User: This site on an archease domain-containing protein from a Micrarchaeota archaeon mixes acidic side chains, exposed backbone and small nonpolar patches. How can a 91-residue minibinder repay the cost of displacing water there?

Target: MLKKSFFHFSSMYRYLEHTADELLEVQAETFSDALHDAVLGSFELIGKGENEETDFEVEVHSPTLKDLVVDLLQQVVAQCEIREVSPVGVTVLEVNEDEPMARALIRGQNAVPPNEIKAVTYHLLKVEQKEGDWHFNILFDV

Starting binder: MLEELYEELKELGADDVEEIYDLYQRFGKALRRSGDRNARLVYLALRQYLHMARKAEKEGYEDEDYERSLRSALNRAKKYIREYVEEQRRR

This is the structural model for those sequences.
């Protein structure tokens, strides 16, 4: 969806800023693979780098798997912003589904991400296992 | 000093939008410009909270998922400011 915001001069009309929402769907055989794919999906939204010049780890501990998915994505997005890294790849280093936690290595380019994710939300959030596969739906406010 | 932010923020809930906005206005530049990552993470969490709060008000959202999202952002801000203050007290 194309986001548009303009001001025409004062007397005729005005376009308001419109924030597009992006719904990411993920399906994978394991929870770890689903996390990996969700993180890669977030890179598409903030703008992928072109090379892997740097890396950093993120580690999150959460009370539920739904919380874990949101917390990991939120941490990845936040860390890319404050470190000024345009991400390229991710390696999920560790996952515990019972005492929910995840540790991941983010690799990327030393460049300010060109796009912004304003929020990772619980709205329309789905984290569930069906017939052995994991299914995530994650709504990003961009 | 960001200890004042911690003391005020820890008492607030997700419905305290005006109070949280006031804290953001008073401390936002210091948080954003800090050399400390936890302080910058507080800035981002408060920014996200206020963004979602404005969107919820403007669009009339009352669903539980939006309330959950606001609480999540506020709790992250509380966590990061607490960690920042605890780290400073150790110095």
């Amino acid at each position: 969806m194309l986001k548009k915001s303009f001001f025409h001069f004062s007397s005729m009309y005005r376009y308001l800023e419109h924030t597009a929402d992006e719904l990411l769907e993920v399906q994978a055989e394991t929870f770890s693979d689903a996390l990996h794919d969700a993180v890669l999906g977030s890179f598409e939204l903030i703008g992928k780098g072109e090379n892997e010049e740097t890396d950093f780890e993120v580690e999150v501990h959460s009370p539920t798997l739904k919380d874990l998915v949101v917390d990991l994505l939120q941490q990845v997005v936040a860390q890319c912003e404050i470190r000024e890294v345009s991400p390229v790849g991710v390696t999920v280093l560790e996952v515990n589904e019972d005492e929910p936690m995840a540790r991941a290595l983010i690799r990327g380019q030393n460049a300010v991400p060109p796009n912004e994710i304003k929020a990772v939300t619980y709205h329309l959030l789905k984290v569930e296992q069906k017939e052995g596969d994991w299914h995530f739906n994650i709504l990003f406010d961009v | 000093m960001l200890e004042e932010l911690y003391e005020e923020l820890k008492e607030l809930g997700a419905d305290d939008v005006e109070e949280i906005y006031d804290l953001y206005q008073r401390f936002g530049k210091a948080l954003r410009r800090s050399g400390d990552r936890n302080a910058r993470l507080v800035y981002l969490a408060l920014r996200q909270y206020l963004h979602m709060a404005r969107k919820a008000e403007k669009e009339g959202y009352e669903d539980e998922d939006y309330e959950r999202s606001l609480r999540s952002a506020l709790n992250r801000a509380k966590k990061y400011i607490r960690e920042y203050v605890e780290e400073q007290r150790r110095r």

Advisor: Its options are charge pairing, hydrogen bonding and nonpolar packing, with helices 3 and 4 facing the target. All structures and binding effects here are computed, so read them as predictions rather than measurements.

User: Each round mutates the template, the best binder so far. Any binding penalty from p.Arg40His/p.Gln48Tyr/p.Arg68Asn/p.Ser72Asp?

Advisor: Yes, a large predicted penalty, so the template stays. Binder Gln48 originally hydrogen-bonds to target Gln74, and binder Arg68 pairs with target Asp67. The variant cannot be placed reliably, leaving its contacts and the culprit unknown.

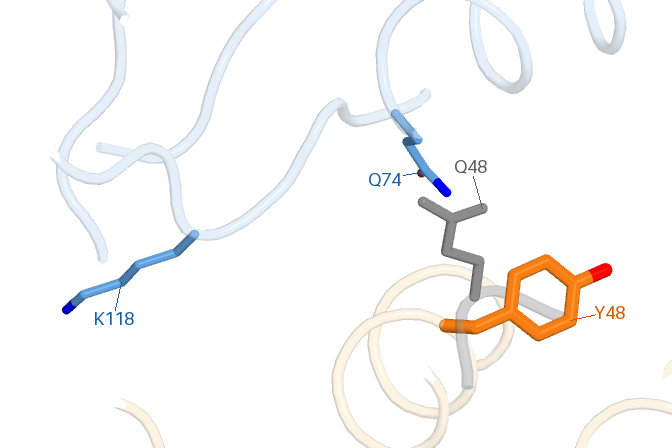
Mutation p.Gln48Tyr beside target Gln74 and Lys118, with the old side chain gray, the new orange and target residues blue. Each close-up shows one of several predicted models, with close polar atoms joined by dashes; the text follows the consensus of the predictions, so the two can differ.

User: Is p.Asp63Ser/p.Arg68Ile enhancing, neutral or detrimental for affinity?

Advisor: Neutral in the prediction, and not kept. Binder loop position 63 loses its hydrogen bond to target His123. On helix 4, Ile68 still contacts target Tyr122 but gives up the salt bridge, and the pose shifts. Neither polar link seems essential.

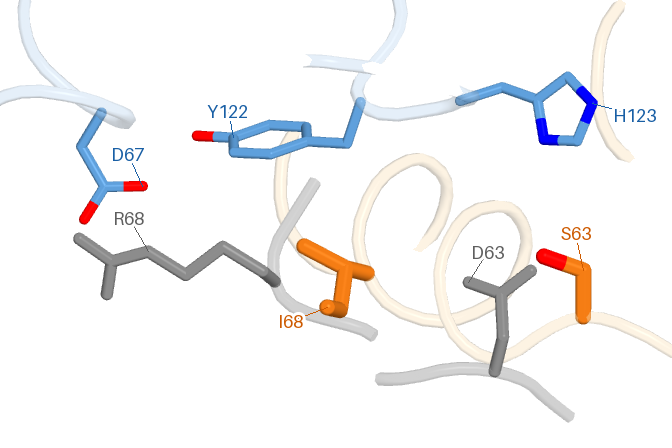
Mutations p.Asp63Ser/p.Arg68Ile with target Asp67, Tyr122 and His123.

User: How is binding affected by p.Ser69Asn?

Advisor: Positively, as modelled, and this becomes the template. On helix 4, serine hydrogen-bonds to the backbone of target Tyr122; asparagine also bonds to target Val120's backbone and rests against Thr121. Its longer amide, both donor and acceptor, probably suits exposed backbone. The binder also shifts, bringing its Gln48 against target Ala119.

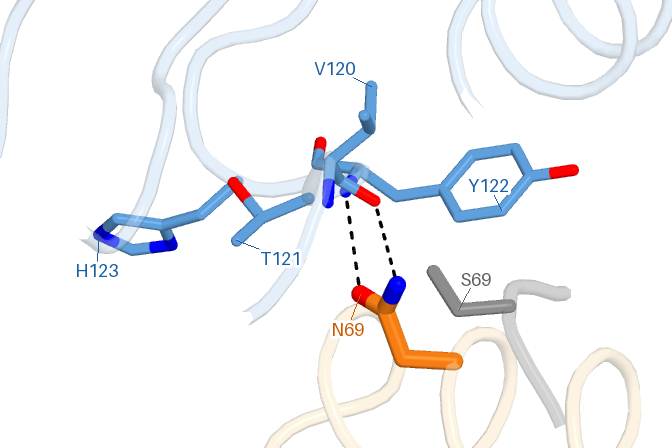
Mutation p.Ser69Asn with target Val120, Thr121 and Tyr122.

User: Does p.Asp65Pro strengthen or weaken the complex?

Advisor: It strengthens the predicted complex and is kept. Both residues lie against target Tyr122 and His123, and binder Tyr66 regains contact with His123. Proline may steady the start of helix 4 while offering those rings an uncharged surface.

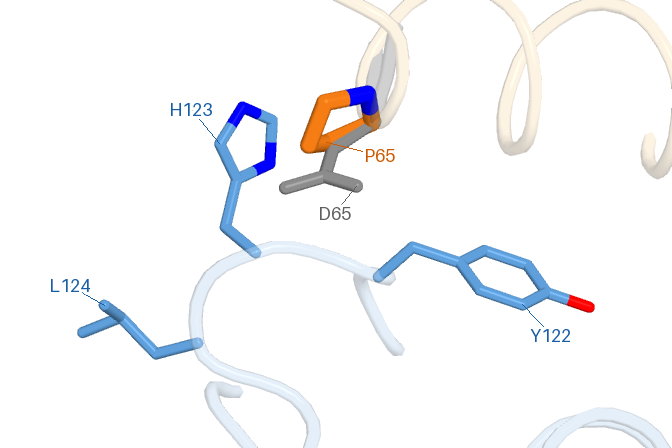
Mutation p.Asp65Pro with target Tyr122, His123 and Leu124.

User: What would you expect p.Arg40Lys/p.Glu67Lys to do to binding, if anything?

Advisor: Probably strengthen it, and both mutations carry forward. Binder position 40, on helix 3, touches target Ile82 either way, while position 67, on helix 4, has no lasting partner. The contacts don't explain this predicted gain.

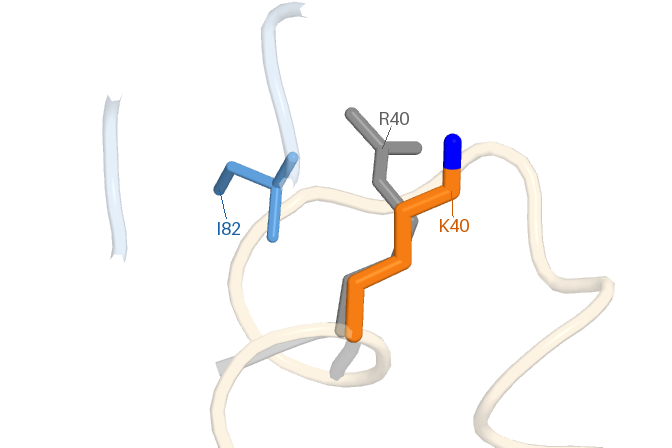
Mutation p.Arg40Lys with target Ile82.

User: Would you expect p.Arg37Lys/p.Pro65Asn/p.Arg68His/p.Asn69Ile to loosen the binder's hold?

Advisor: Yes, the predicted hold loosens greatly, so the template stays. No dependable pose emerges. Isoleucine's side chain cannot reproduce binder Asn69's hydrogen bonds to the target backbone, a plausible cause, though the other three mutations may share the blame.

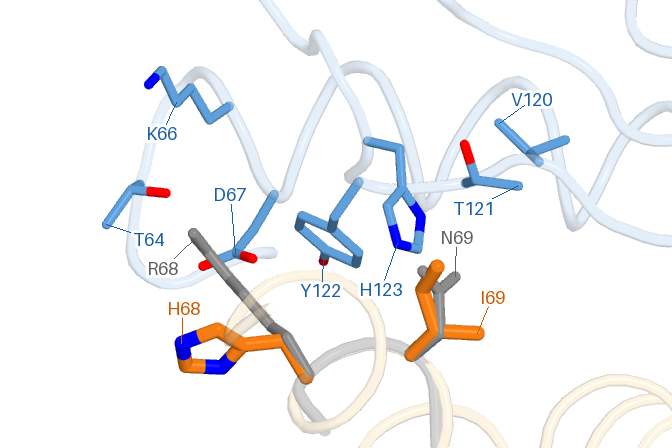
Mutations p.Arg68His/p.Asn69Ile, overlaid on the template's pose, with target Asp67, Val120 and Tyr122.

User: Any binding penalty from p.Arg37Ala/p.Leu44Val/p.Gln48His?

Advisor: Yes, a computed penalty, so this helix 3 set is dropped. Ala37 escapes the like charge of target Arg83 but only grazes Ile82. Binder Leu44 covers target Ala78, Glu81 and Ile82, whereas valine reaches just Ala78. Binder His48 loses the hydrogen bond to target Gln74. These losses may add up.

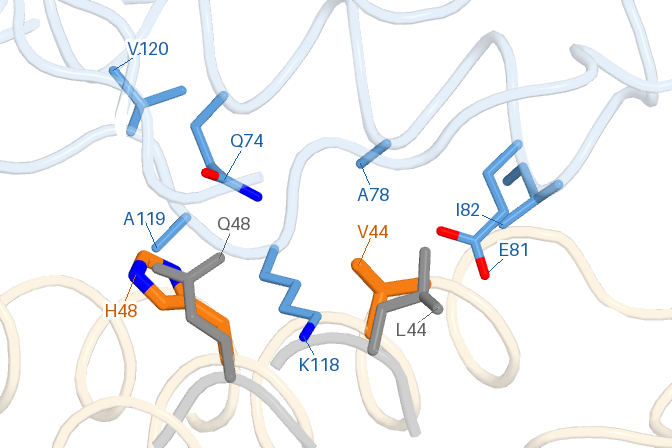
Mutations p.Leu44Val/p.Gln48His with target Gln74, Ala78, Glu81 and Ile82.

User: How would you classify p.Arg37Pro/p.Gln48Asn/p.Met52Phe/p.Tyr80Asp: enhancing, neutral or detrimental?

Advisor: Strongly detrimental by prediction, and discarded. In the template, Met52 sits against target Ala119 and Tyr80 hydrogen-bonds to target Gln75. A rigid phenylalanine or short aspartate might disrupt these contacts, but there is no trustworthy pose to check.

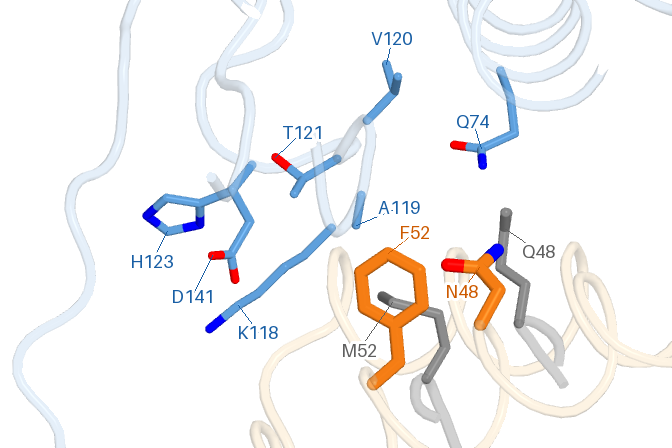
Mutations p.Gln48Asn/p.Met52Phe with target Gln74, Ala119 and Thr121.

User: How does p.Leu44Met affect binding?

Advisor: Negatively, in the model, so leucine stays. Methionine meets the same target residues, Ala78, Glu81 and Ile82, so the contacts offer no explanation.

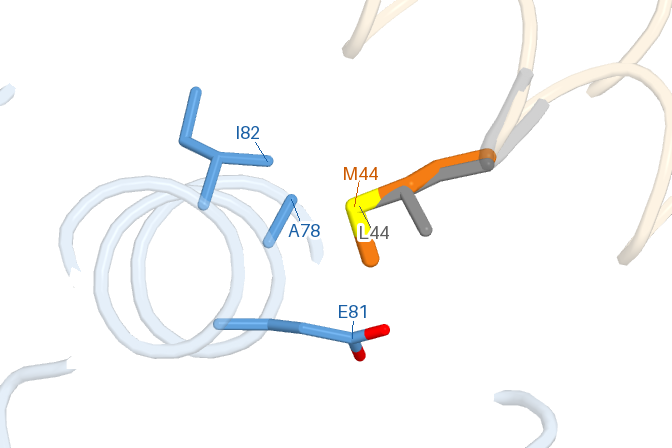
Mutation p.Leu44Met with target Ala78, Glu81 and Ile82.

User: Does p.Leu41His make the complex stronger or weaker?

Advisor: Weaker, as computed, and it isn't kept. On helix 3, histidine retains leucine's contact with target Ile82 and adds Gln79. A polar ring probably suits that nonpolar neighbor, Ile82, less well, despite the extra contact.

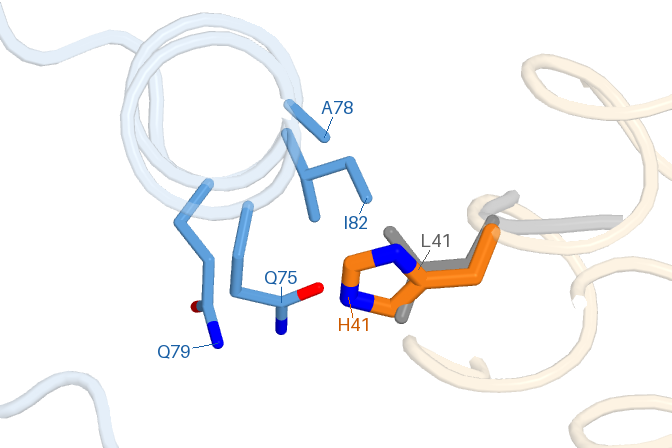
Mutation p.Leu41His with target Ala78, Gln79 and Ile82.

User: What, if anything, should p.Lys29Glu/p.Glu57Arg/p.Arg76Phe do to binding strength?

Advisor: The predictions say it probably rises, and all three join the template. On helix 4, Phe76 trades arginine's contact with target Gln74 for Asp71 and Gln75. Binder Leu41 gains target Ala78 and Gln79, and binder Ser72 hydrogen-bonds to target Asp71. Binder positions 29 and 57 have no steady partners, making the ring the likeliest contributor, though it isn't tested alone.

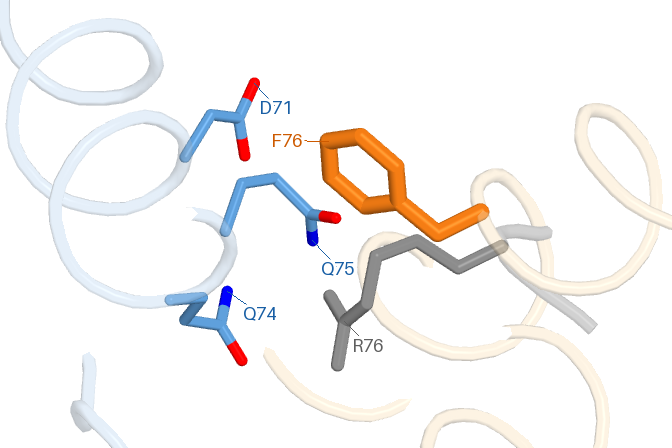
Mutation p.Arg76Phe with target Asp71, Gln74 and Gln75.

User: Would p.Arg37Pro/p.Leu44Val/p.Gln48Ile/p.Ser72Asn loosen the hold?

Advisor: No, it tightens the modelled hold, giving a new template. On helix 4, Asn72 hydrogen-bonds to target Asp71, Gln74 and Tyr122, where serine reaches only Asp71. Binder Pro37 removes a positive charge near target Arg83, and binder Met52 and Phe76 gain target Thr121 and Ala78, respectively. Together these may outweigh thinner packing at binder positions 37, 44 and 48 and the loss of Gln48's hydrogen bond.

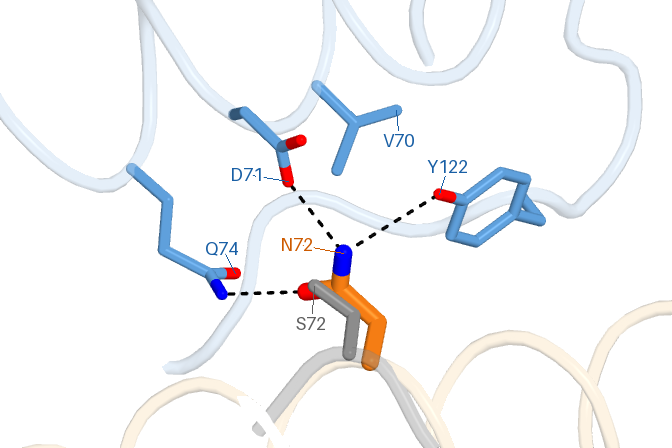
Mutation p.Ser72Asn with target Asp71, Gln74 and Tyr122.

User: Does p.Leu41Lys carry a binding penalty?

Advisor: Yes, a large predicted one, so leucine remains. It nestles against target Ala78, Gln79 and Ile82, while lysine hardly reaches Ile82 and the binder shifts. Burying a charge here is probably costly, and a new salt bridge from binder Lys40 to target Glu84 doesn't compensate.

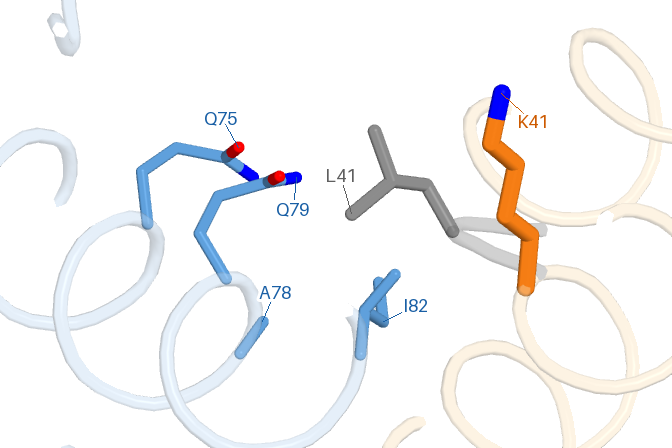
Mutation p.Leu41Lys with target Ala78, Gln79 and Ile82.

User: Enhancing, neutral or detrimental: p.Gly35Asp/p.Arg68Ala?

Advisor: Neutral for predicted affinity, and not adopted. Binder loop position 35 has no stable contact either way. Binder Ala68 still touches target Tyr122 but cannot pair with Asp67.

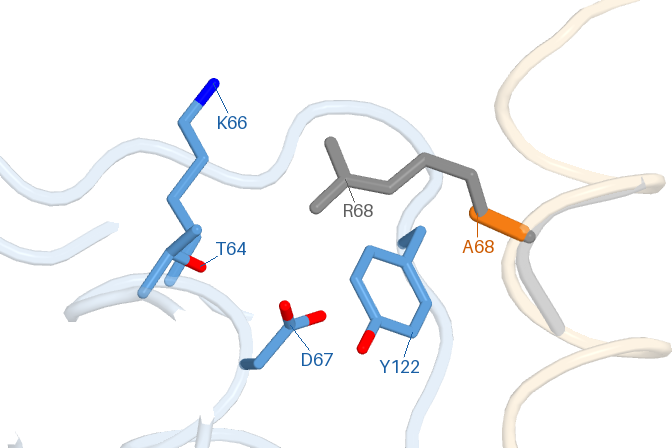
Mutation p.Arg68Ala with target Asp67 and Tyr122.

User: How is binding affected by p.Arg68Ala alone?

Advisor: It isn't, really, according to the model, so the template stands. As in the previous round, the salt bridge goes and binder Val44 slips off target Ala78. That bridge may barely repay the cost of taking its charges out of water.

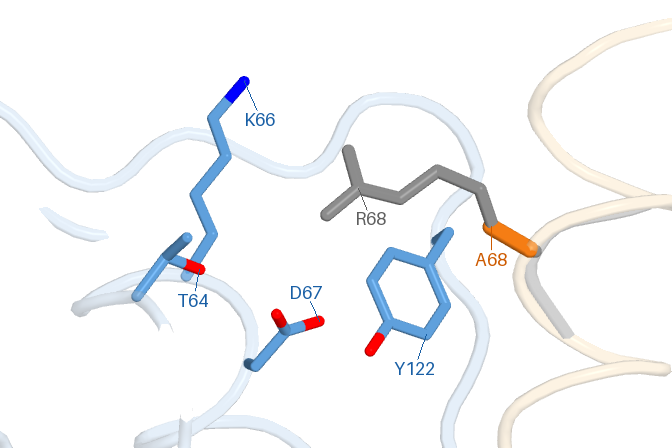
Mutation p.Arg68Ala with target Thr64, Lys66, Asp67 and Tyr122.

User: Does p.Leu41Glu/p.Val44Pro/p.Lys55Glu strengthen or weaken the complex?

Advisor: It greatly weakens the predicted complex and is dropped. Without a credible pose, the reasons are inferences: Glu41 brings charge to a nonpolar patch, Pro44 may distort helix 3, and Glu55 could turn lysine's salt bridges with target Asp21 and Asp141 into repulsion.

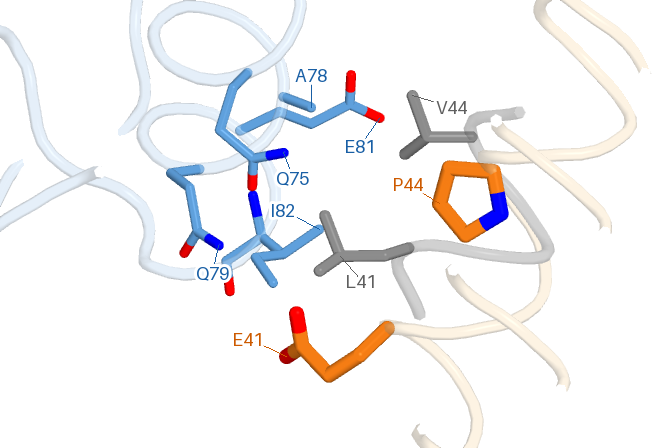
Mutations p.Leu41Glu/p.Val44Pro, overlaid on the template's pose, with target Ala78, Glu81 and Ile82.

User: Would you expect p.Leu31Ala to loosen the hold?

Advisor: No, the computed hold is about the same, and leucine stays. Neither side chain at this helix 2 position engages the target, though binder Val44 loses contact with target Ala78.

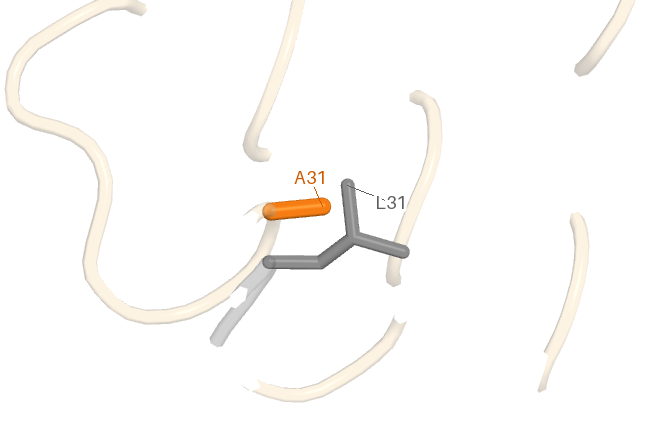
Mutation p.Leu31Ala, with no target residue near enough to draw.

User: Which design comes out best overall?

Advisor: The template from round twelve, predicted to bind far better than the start, with a confidently modelled interface. It carries p.Lys29Glu/p.Arg37Pro/p.Arg40Lys/p.Leu44Val/p.Gln48Ile/p.Glu57Arg/p.Asp65Pro/p.Glu67Lys/p.Ser69Asn/p.Ser72Asn/p.Arg76Phe.

Final binder: MLEELYEELKELGADDVEEIYDLYQRFGEALRRSGDPNAKLVYVALRIYLHMARKARKEGYEDEPYKRNLRNALNFAKKYIREYVEEQRRR

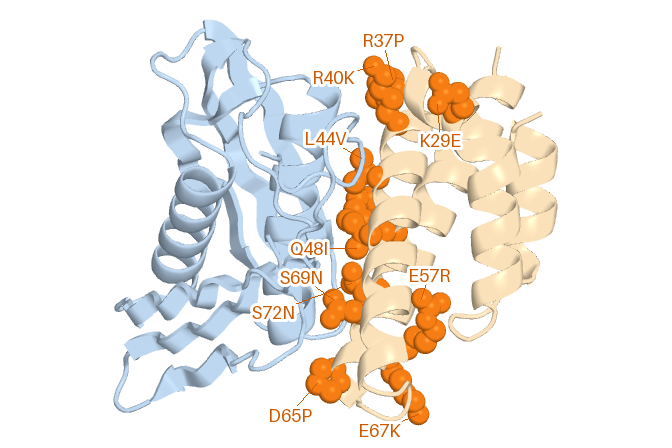
The final complex, target pale blue and binder pale orange, with side chains that differ from the start as orange spheres.

User: What does this target want from a binder?

Advisor: From single mutations, the predictions favor nonpolar leucine at binder position 41 against target Ala78 and Ile82, asparagine at 69 for the backbone of target Val120 and Tyr122, and proline at 65 against target Tyr122 and His123. Binder Asn72 and Phe76, an amide and a ring along the target's helix, are favored only within combinations.

The best model also retains binder Arg47 pairing with target Glu81, Lys55 with target Asp21 and Asp141, His51 bonding to target Asp141, Met52 covering target Ala119 and Thr121, and Tyr80 bonding to target Gln75, though none is tested alone. Binder Arg68's salt bridge appears optional.

The predictions disfavor methionine at binder position 44 and, with less certain attribution, proline there or an acid at 55. Most clearly, they favor keeping polar or charged side chains such as histidine and lysine out of position 41.